Variants of an antibody Fv against a PqqD family protein

The target was a PqqD family protein from Thermoprotei: MISHDMKPLRQGEHVGMEGENYIVALSEEEAYALNPAAYYIWTLCDGVRTVNDIISKVASDLKLEVSEVESPVETIIEALFQAKLVTMGETGEEQRNIETESPDVESEEES

The starting Fv, with its heavy (HC) and light (LC) chains each numbered sequentially, was: VH: QVQLVQSGAEVKKPGSSVKVSCKASGGSFTTYSYHWVRQAPGQGLEWIGRIDLLFDITNYNQKFKGRATITADKSTSTAYMELSSLRSEDTAVYYCARVAEFTSSLLDYWGQGTLVTVSS VL: QIQLTQSPSSLSASVGDRVTITCSASSSIKFLYWYQQKPGKAPKAWIYYASNLASGVPSRFSGSGSGTDYTLTISSLQPEDFATYYCQQSSSSYFTFGGGTKVEIK

This is the structural model for those sequences.
Amino acid sequence: MISHDMKPLRQGEHVGMEGENYIVALSEEEAYALNPAAYYIWTLCDGVRTVNDIISKVASDLKLEVSEVESPVETIIEALFQAKLVTMGETGEEQRNIETESPDVESEEES
Amino acid sequence: QVQLVQSGAEVKKPGSSVKVSCKASGGSFTTYSYHWVRQAPGQGLEWIGRIDLLFDITNYNQKFKGRATITADKSTSTAYMELSSLRSEDTAVYYCARVAEFTSSLLDYWGQGTLVTVSS
Amino acid sequence: QIQLTQSPSSLSASVGDRVTITCSASSSIKFLYWYQQKPGKAPKAWIYYASNLASGVPSRFSGSGSGTDYTLTISSLQPEDFATYYCQQSSSSYFTFGGGTKVEIK
């Protein structure tokens, strides 16, 4: 469960495109294809914006109500966190059980 | 260069429905909002609604809520507007339009328009 | 919903005249756009954010305003400026067009 007060910080680097998807690499051997919505939110995860700030920015940028974007933004941030594409207070030293978490970020299709 | 190409003119009877298509090319389809605007003969522009494809969210002018349905097919890069329970006052040219950028409300790209005529 | 009232609904003027069209909002808005439409054609983006000319728009056009009151001005009317001009606002989740101002050349 992602708290609206958390400050997600993006990990990795944008290294290319595949169709409309953005390829973000965590290492030479680990990369993810982000759809445009996930990539947009990933770029907003600067370690300074809270989750609430990100929701407000998405609503403002797209001229939508906060209530319309809150759930899909939360879902995307949770998926990015599960894929380790964001951290919350970041330095990259945390332990992970990497192979048990599928980076299935497709859940954003429901919005 | 972005192009929006709409389906051809239609003649409909009152009480029926029409579905107008708008095929986009020359840019990303899924990062933008697509709007539907109509213009009755000799009248001004009237906003019907929009679909935001980044998050798949629709918004409608309250006048059309319940009668208008805006959808998209991402595999064919095509937006649709369906208007049901047609009446003679729904006779108009129907335009689709795309915003200039995903953070912009400027309708910079317009389809050629689709004349829908409702007559008994 | 925010309503936009354009004035006048039509006007006739001579080539070389200064023409001013107004757009009044029922409540304060942040972003006001102008479109030009010629008969039988789709509208064209003309002015964005109240005062910025879209690409290819001649410098004789200008826009101004804030809050509820906005204007489009043509400093020296040309024959190709014969068109209908629409203002448009966007606010959270909806768009509104003004009724249009038809500019005719005498």
């Amino acid at each position: 469960m992602i708290s609206h007060d958390m400050k997600p910080l993006r990990q990795g680097e944008h290294v290319g495109m595949e169709g409309e998807n953005y390829i973000v690499a965590l290492s030479e051997e680990e990369a993810y294809a982000l759809n445009p919505a996930a990539y947009y939110i990933w770029t907003l995860c600067d370690g300074v914006r809270t989750v609430n700030d990100i929701i407000s920015k998405v609503a403002s940028d797209l001229k939508l109500e906060v209530s319309e974007v809150e759930s899909p933004v939360e879902t995307i941030i949770e998926a990015l966190f599960q894929a380790k594409l964001v951290t919350m207070g970041e330095t990259g030293e945390e332990q992970r059980n990497i192979e048990t978490e599928s980076p299935d970020v497709e859940s954003e299709e429901e919005s | 260069q972005v192009q929006l190409v709409q389906s051809g003119a239609e003649v409909k009877k009152p009480g029926s429905s029409v579905k107008v298509s708008c095929k986009a090319s020359g840019g990303s389809f899924t990062t933008y909002s697509y709007h539907w605007v109509r213009q009755a003969p000799g009248q001004g522009l009237e906003w019907i609604g929009r679909i935001d494809l980044l998050f798949d969210i629709t918004n409608y002018n309250q006048k059309f809520k319940g009668r208008a349905t805006i959808t998209a097919d991402k595999s064919t890069s095509t937006a649709y507007m369906e208007l049901s329970s047609l009446r003679s006052e729904d006779t108009a040219v129907y335009y689709c339009a795309r915003v200039a950028e995903f953070t912009s409300s400027l309708l910079d790209y317009w389809g050629q328009g689709t004349l829908v005529t409702v007559s008994s | 919903q925010i309503q936009l009232t354009q004035s006048p609904s039509s006007l006739s003027a001579s080539v070389g005249d200064r023409v001013t069209i107004t757009c009044s909002a029922s409540s304060s808005i942040k972003f006001l756009y102008w479109y030009q439409q010629k008969p039988g054609k789709a509208p064209k983006a003309w002015i964005y954010y109240a005062s910025n000319l879209a690409s290819g728009v001649p410098s004789r056009f200008s826009g101004s305003g804030s809050g509820t009151d906005y204007t489009l001005t043509i400093s020296s009317l040309q024959p190709e400026d014969f068109a209908t001009y629409y203002c448009q606002q966007s606010s959270s989740s909806y768009f509104t067009f003004g009724g249009g101002t038809k500019v005719e050349i005498k």

All structures and binding outcomes here were computed, and none was measured.

Given HC F55K + HC D56R, binding was expected to be greatly diminished, and the starting design remained the incumbent, the best so far. In CDR-H2, HC F55 had rested against the target's A37, I41, V58, L62, P72 and V73, whereas HC D56 only grazed the target's S111. The variant could not be placed reliably on the target. Burying a charged lysine in that nonpolar helical patch was the likelier cost, although the swaps were not separated.

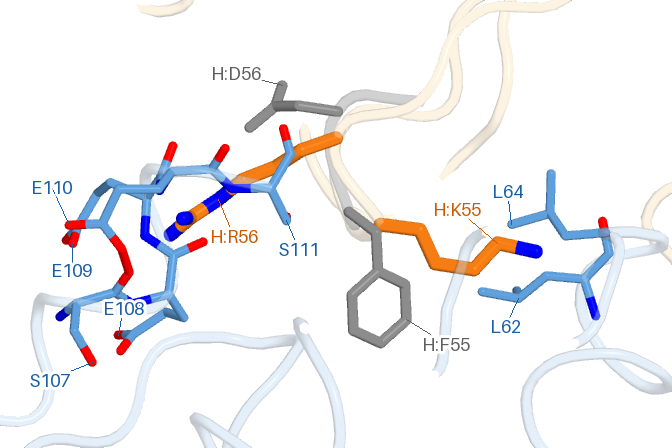
HC F55K + HC D56R laid onto the earlier pose, with old side chains gray, new ones orange, and target residues including L62, L64 and S111 blue. Only one of the repeated predictions is pictured each time, with dashes for its possible hydrogen bonds; some don't hold up in repeat predictions, and the text doesn't count them.

HC L54Y + HC I57P left the predicted hold on the target far looser. Also in CDR-H2, HC L54 had covered the target's P36, A37, Y40 and L62, and HC I57 had lain against its L64 and E68. No dependable pose emerged. Tyrosine may have been too large for the leucine's place, and proline may have distorted the loop.

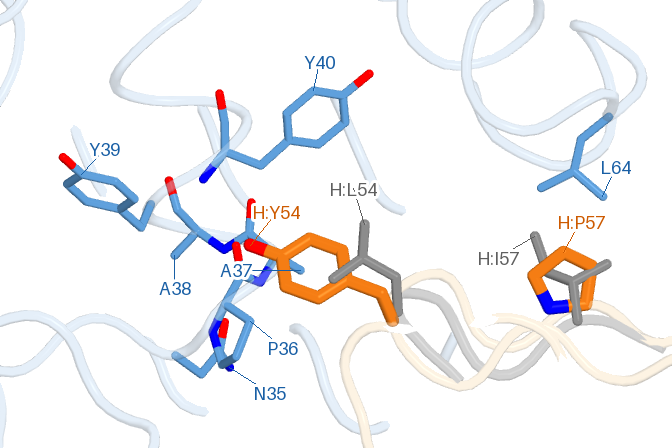
HC L54Y + HC I57P laid onto the earlier pose, near target P36, A37, Y40 and L64.

The next variant, HC T58L + HC T103S, was predicted to hurt binding badly. HC T58 in CDR-H2 had hardly reached the target's E68, but HC T103 in CDR-H3 had pressed against its D61 and used its own backbone to hydrogen-bond to the target's K63. With the new pose uncertain, the contacts could not show whether the bulkier leucine or the lost threonine methyl mattered more.

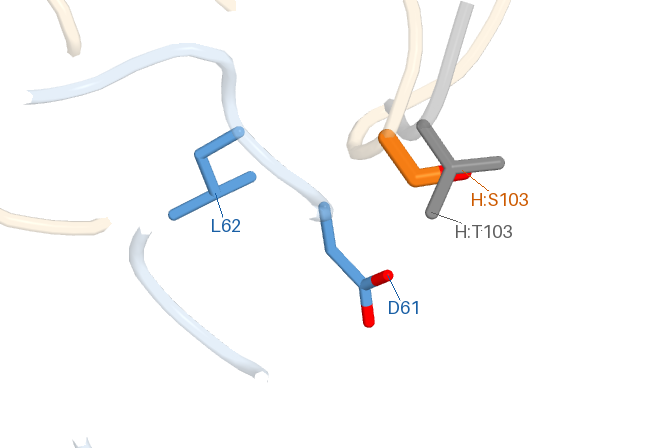
HC T103S beside target D61 and L62.

HC T30S was classed as enhancing predicted affinity, and it became the incumbent. This CDR-H1 swap removed a methyl group and kept the hydroxyl. Threonine and serine both hydrogen-bonded to E20, in a target loop, so that contact did not explain the gain.

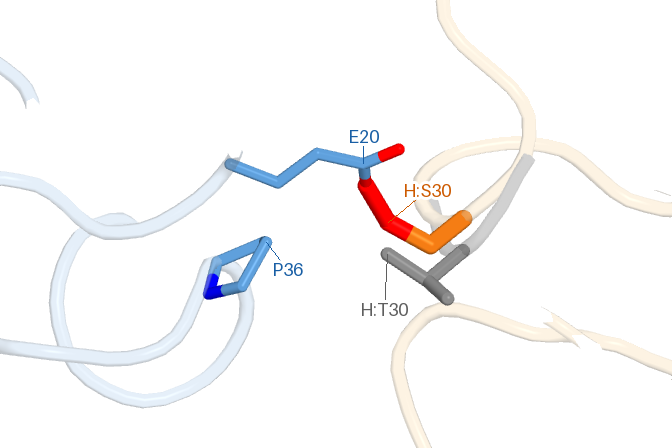
HC T30S beside target E20 and P36.

With HC T31S, expected binding was essentially unaltered, and the swap was not kept. The CDR-H1 threonine had leaned on the target's P36, while serine only brushed that proline and the target's E20. This small nonpolar contact appeared dispensable.

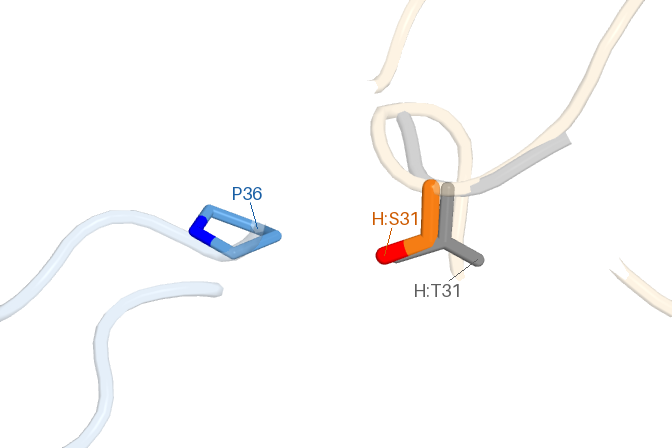
HC T31S beside target P36.

HC F29Q + HC F55W made the modelled hold much looser than the incumbent's. HC F29 in CDR-H1 had scarcely met the target's E20, while HC F55 had nestled among its A37, Y40, I41, V58, L62 and P72. The variant had no trustworthy placement. Tryptophan may have overfilled the patch despite being hydrophobic, or glutamine may have unsettled CDR-H1, which a phenylalanine at this position commonly supports from within.

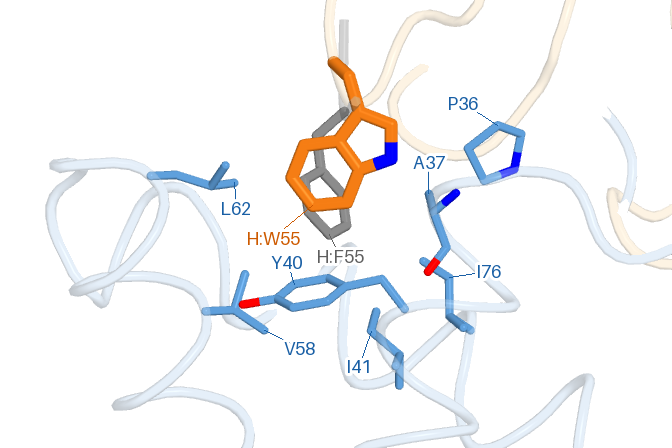
HC F55W among target A37, Y40, I41, V58, L62 and I76.

Next came HC S28Q + HC S30N, which made little difference to predicted binding and was not carried forward. HC Q28 lay against the target's E20, which the shorter serine had only skimmed. HC N30 also rested on that glutamate and bonded to it through its own backbone, in place of the serine's hydrogen bond. This edge of CDR-H1 seemed to accept more than one polar arrangement.

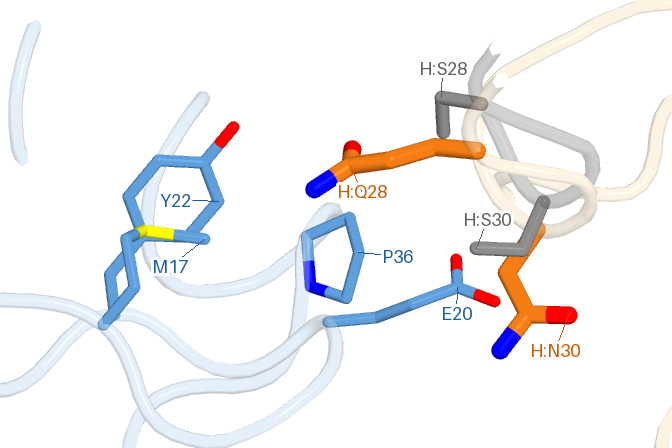
HC S28Q + HC S30N near target M17, E20, Y22 and P36.

HC R50I was classed as sharply reducing predicted affinity. The CDR-H2 arginine had hydrogen-bonded to the backbone of the target's K63 and lain along its L64; with isoleucine, no reliable complex was obtained. A short, branched hydrocarbon has neither arginine's reach nor its hydrogen-bond donors, which plausibly explained the loss from this single swap.

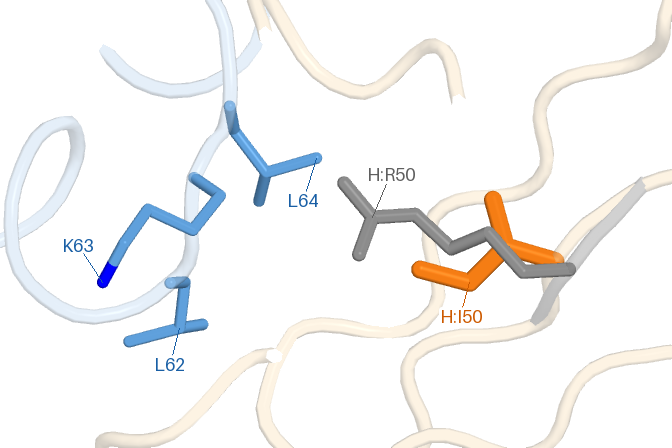
HC R50I laid onto the earlier pose, beside target L62, K63 and L64.

Given HC F102L, binding was expected to stay about the same, and the incumbent stood. In CDR-H3, leucine met the target's Y40 and L62 as phenylalanine had, although HC F55 lost its contact with that tyrosine. Nonpolar bulk apparently sufficed here without an aromatic ring.

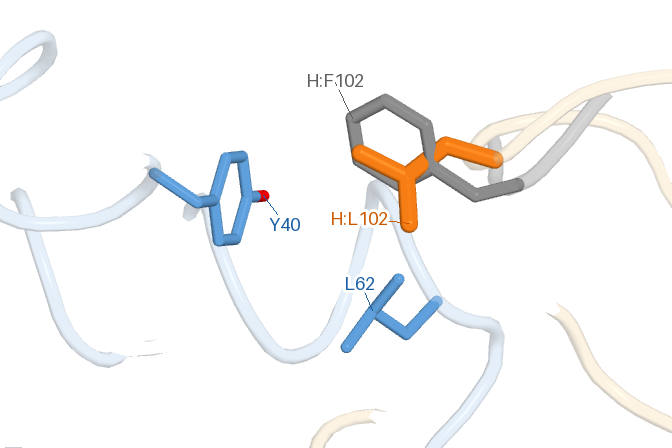
HC F102L beside target Y40 and L62.

HC S30H + HC R50E greatly loosened the computed hold. HC S30 had bonded to the target's E20, and HC R50 to the backbone of its K63, but the replacements could not be located with confidence. Glutamate, like isoleucine, would be a poor partner for a backbone carbonyl. Losing arginine was therefore a plausible cause, though histidine may have contributed.

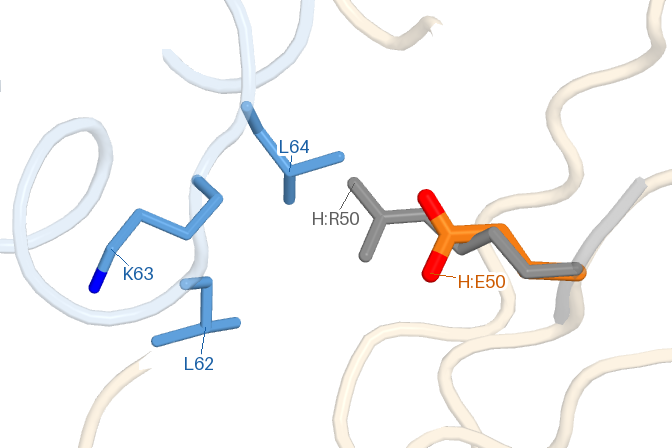
HC R50E laid onto the earlier pose, beside target L62, K63 and L64.

Another variant combined HC R50D + HC F55L, and it was predicted to harm binding severely. It replaced both the arginine that reached the target's K63 and L64 and the ring that sat among its helices, and its pose was unresolved. Aspartate could not donate the arginine's hydrogen bond, and leucine may have underfilled the patch. Since removing arginine alone had already been costly, the leucine's share remained unknown.

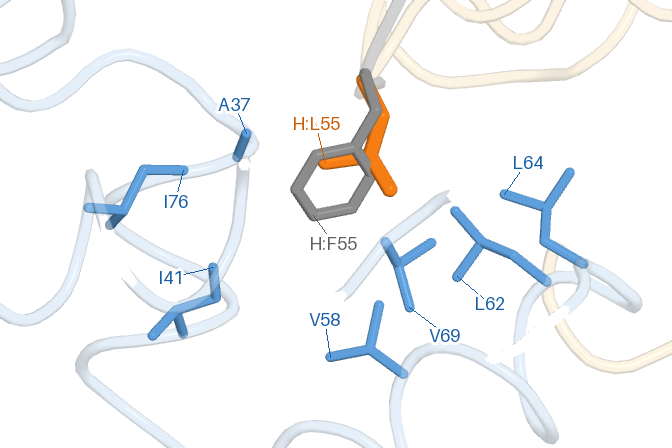
HC F55L laid onto the earlier pose, among target A37, I41, V58, L62 and I76.

HC L54V + LC S93I fell into the class of large predicted losses in affinity. HC L54 had spanned the target's P36, A37, Y40 and L62. In CDR-L3, LC S93 had touched the target's L64 and hydrogen-bonded to its E68 and to the backbone of its K63 and E65. No convincing pose remained. Valine shortened one side chain and isoleucine removed the other's hydroxyl, and either change could have been responsible.

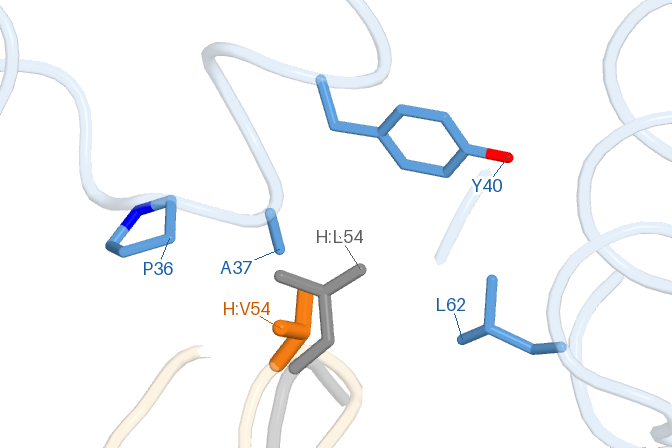
HC L54V laid onto the earlier pose, near target P36, A37, Y40 and L62.

With LC F31N + LC S90D, expected binding was greatly improved, and both swaps entered the incumbent. LC F31 in CDR-L1 had rested on the target's K63, which asparagine only grazed. Meanwhile LC D90 in CDR-L3 came against that lysine, where serine had made no lasting target contact. A carboxylate near the positive charge may have suited it better than an aromatic ring, but no salt bridge was established and neither swap was tested alone.

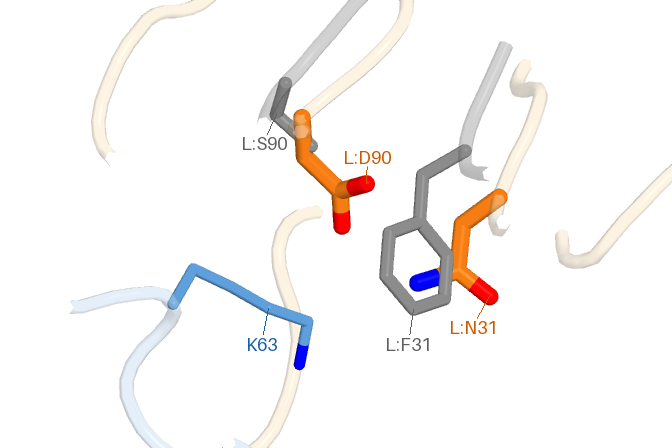
LC F31N + LC S90D around target K63.

HC D52V + HC D108G left the predicted hold tighter, and the pair was carried forward. In CDR-H2, aspartate had only brushed the target's L62, whereas valine settled against both its L62 and L64. HC position 108 in CDR-H3 had no persistent target contact before or after, and HC T31 lost its packing against the target's P36. Replacing a charge beside the leucines with hydrocarbon was a likely benefit, although an indirect effect of glycine could not be excluded.

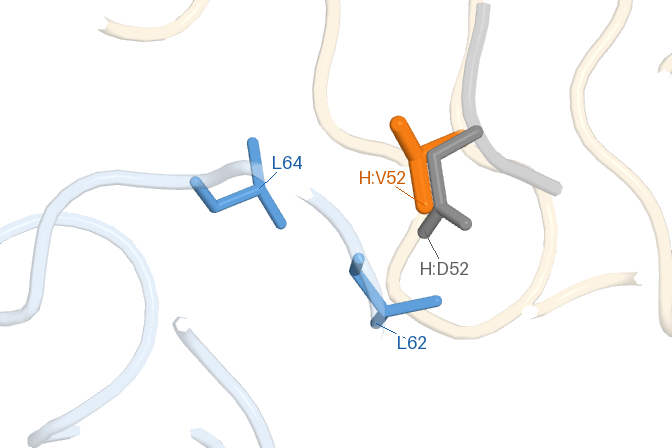
HC D52V beside target L62 and L64.

The variant HC V52I + HC L54V was predicted to hurt binding greatly and was not kept. HC I52 retained the target's L64 but lost its L62, and HC V54 retained the target's A37 but lost its P36, Y40 and L62. The pose shifted. HC S30 no longer bonded to the target's E20, and HC S28 now did so through its backbone instead. A new bond from HC Y32 to that glutamate and renewed contact between HC T31 and the target's P36 did not compensate. Both swaps were hydrophobic, which suggested that shape mattered as well as chemistry.

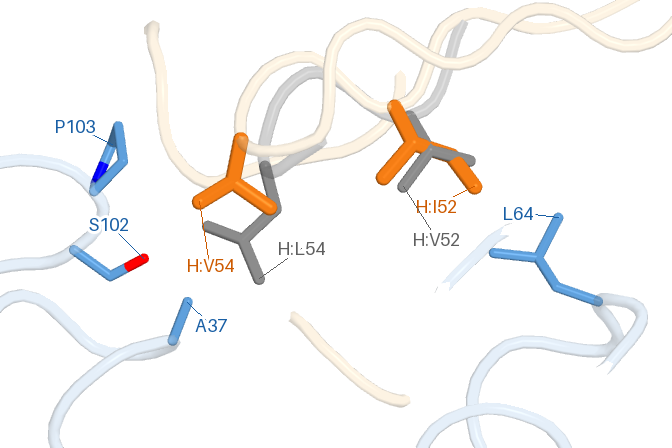
HC V52I + HC L54V with the old binder laid onto the new pose, near target A37, L64, S102 and P103.

The best design overall carried HC T30S + HC D52V + HC D108G + LC F31N + LC S90D, and was predicted, in a confidently modelled complex, to bind far better than the start: VH: QVQLVQSGAEVKKPGSSVKVSCKASGGSFSTYSYHWVRQAPGQGLEWIGRIVLLFDITNYNQKFKGRATITADKSTSTAYMELSSLRSEDTAVYYCARVAEFTSSLLGYWGQGTLVTVSS VL: QIQLTQSPSSLSASVGDRVTITCSASSSIKNLYWYQQKPGKAPKAWIYYASNLASGVPSRFSGSGSGTDYTLTISSLQPEDFATYYCQQDSSSYFTFGGGTKVEIK

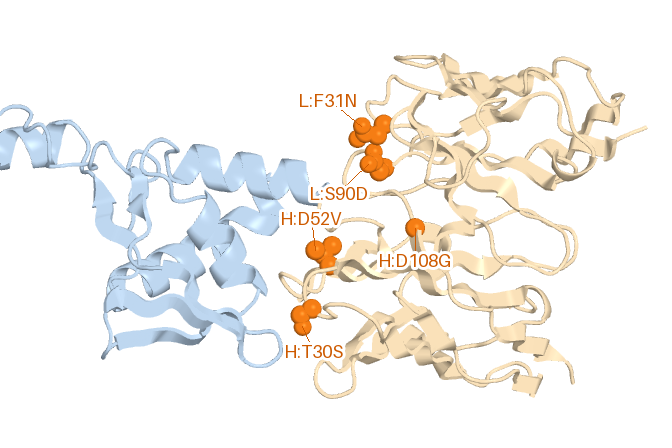
The whole final complex, with the target pale blue, the binder pale orange, and side chains that differ from the start as orange spheres.

The predictions favored a closely fitted hydrophobic center in CDR-H2. HC F55 sat among the target's A37, I41, V58, L62, P72 and I76, and HC L54 covered its P36, A37, Y40 and L62. HC V52 and HC I57 extended this surface to the target's L64, while either phenylalanine or leucine served at HC 102 against the target's Y40.

Around that center, they favored polar partners: arginine at HC 50 for the backbone of the target's L62 and K63, LC D90 together with LC N31 near its K63, and HC T103 at its D61 and K63. LC S93 and HC N59 supplied hydrogen bonds to the target's E68. Facing its E20, polar CDR-H1 residues allowed some latitude, with serine preferred to threonine at HC 30. The clearest change to avoid was loss of HC R50. On the less certain evidence of paired swaps, the predictions also disfavored charge at HC 55, larger or smaller side chains at HC 54 and HC 55, proline at HC 57, and a bulky nonpolar residue at LC 93.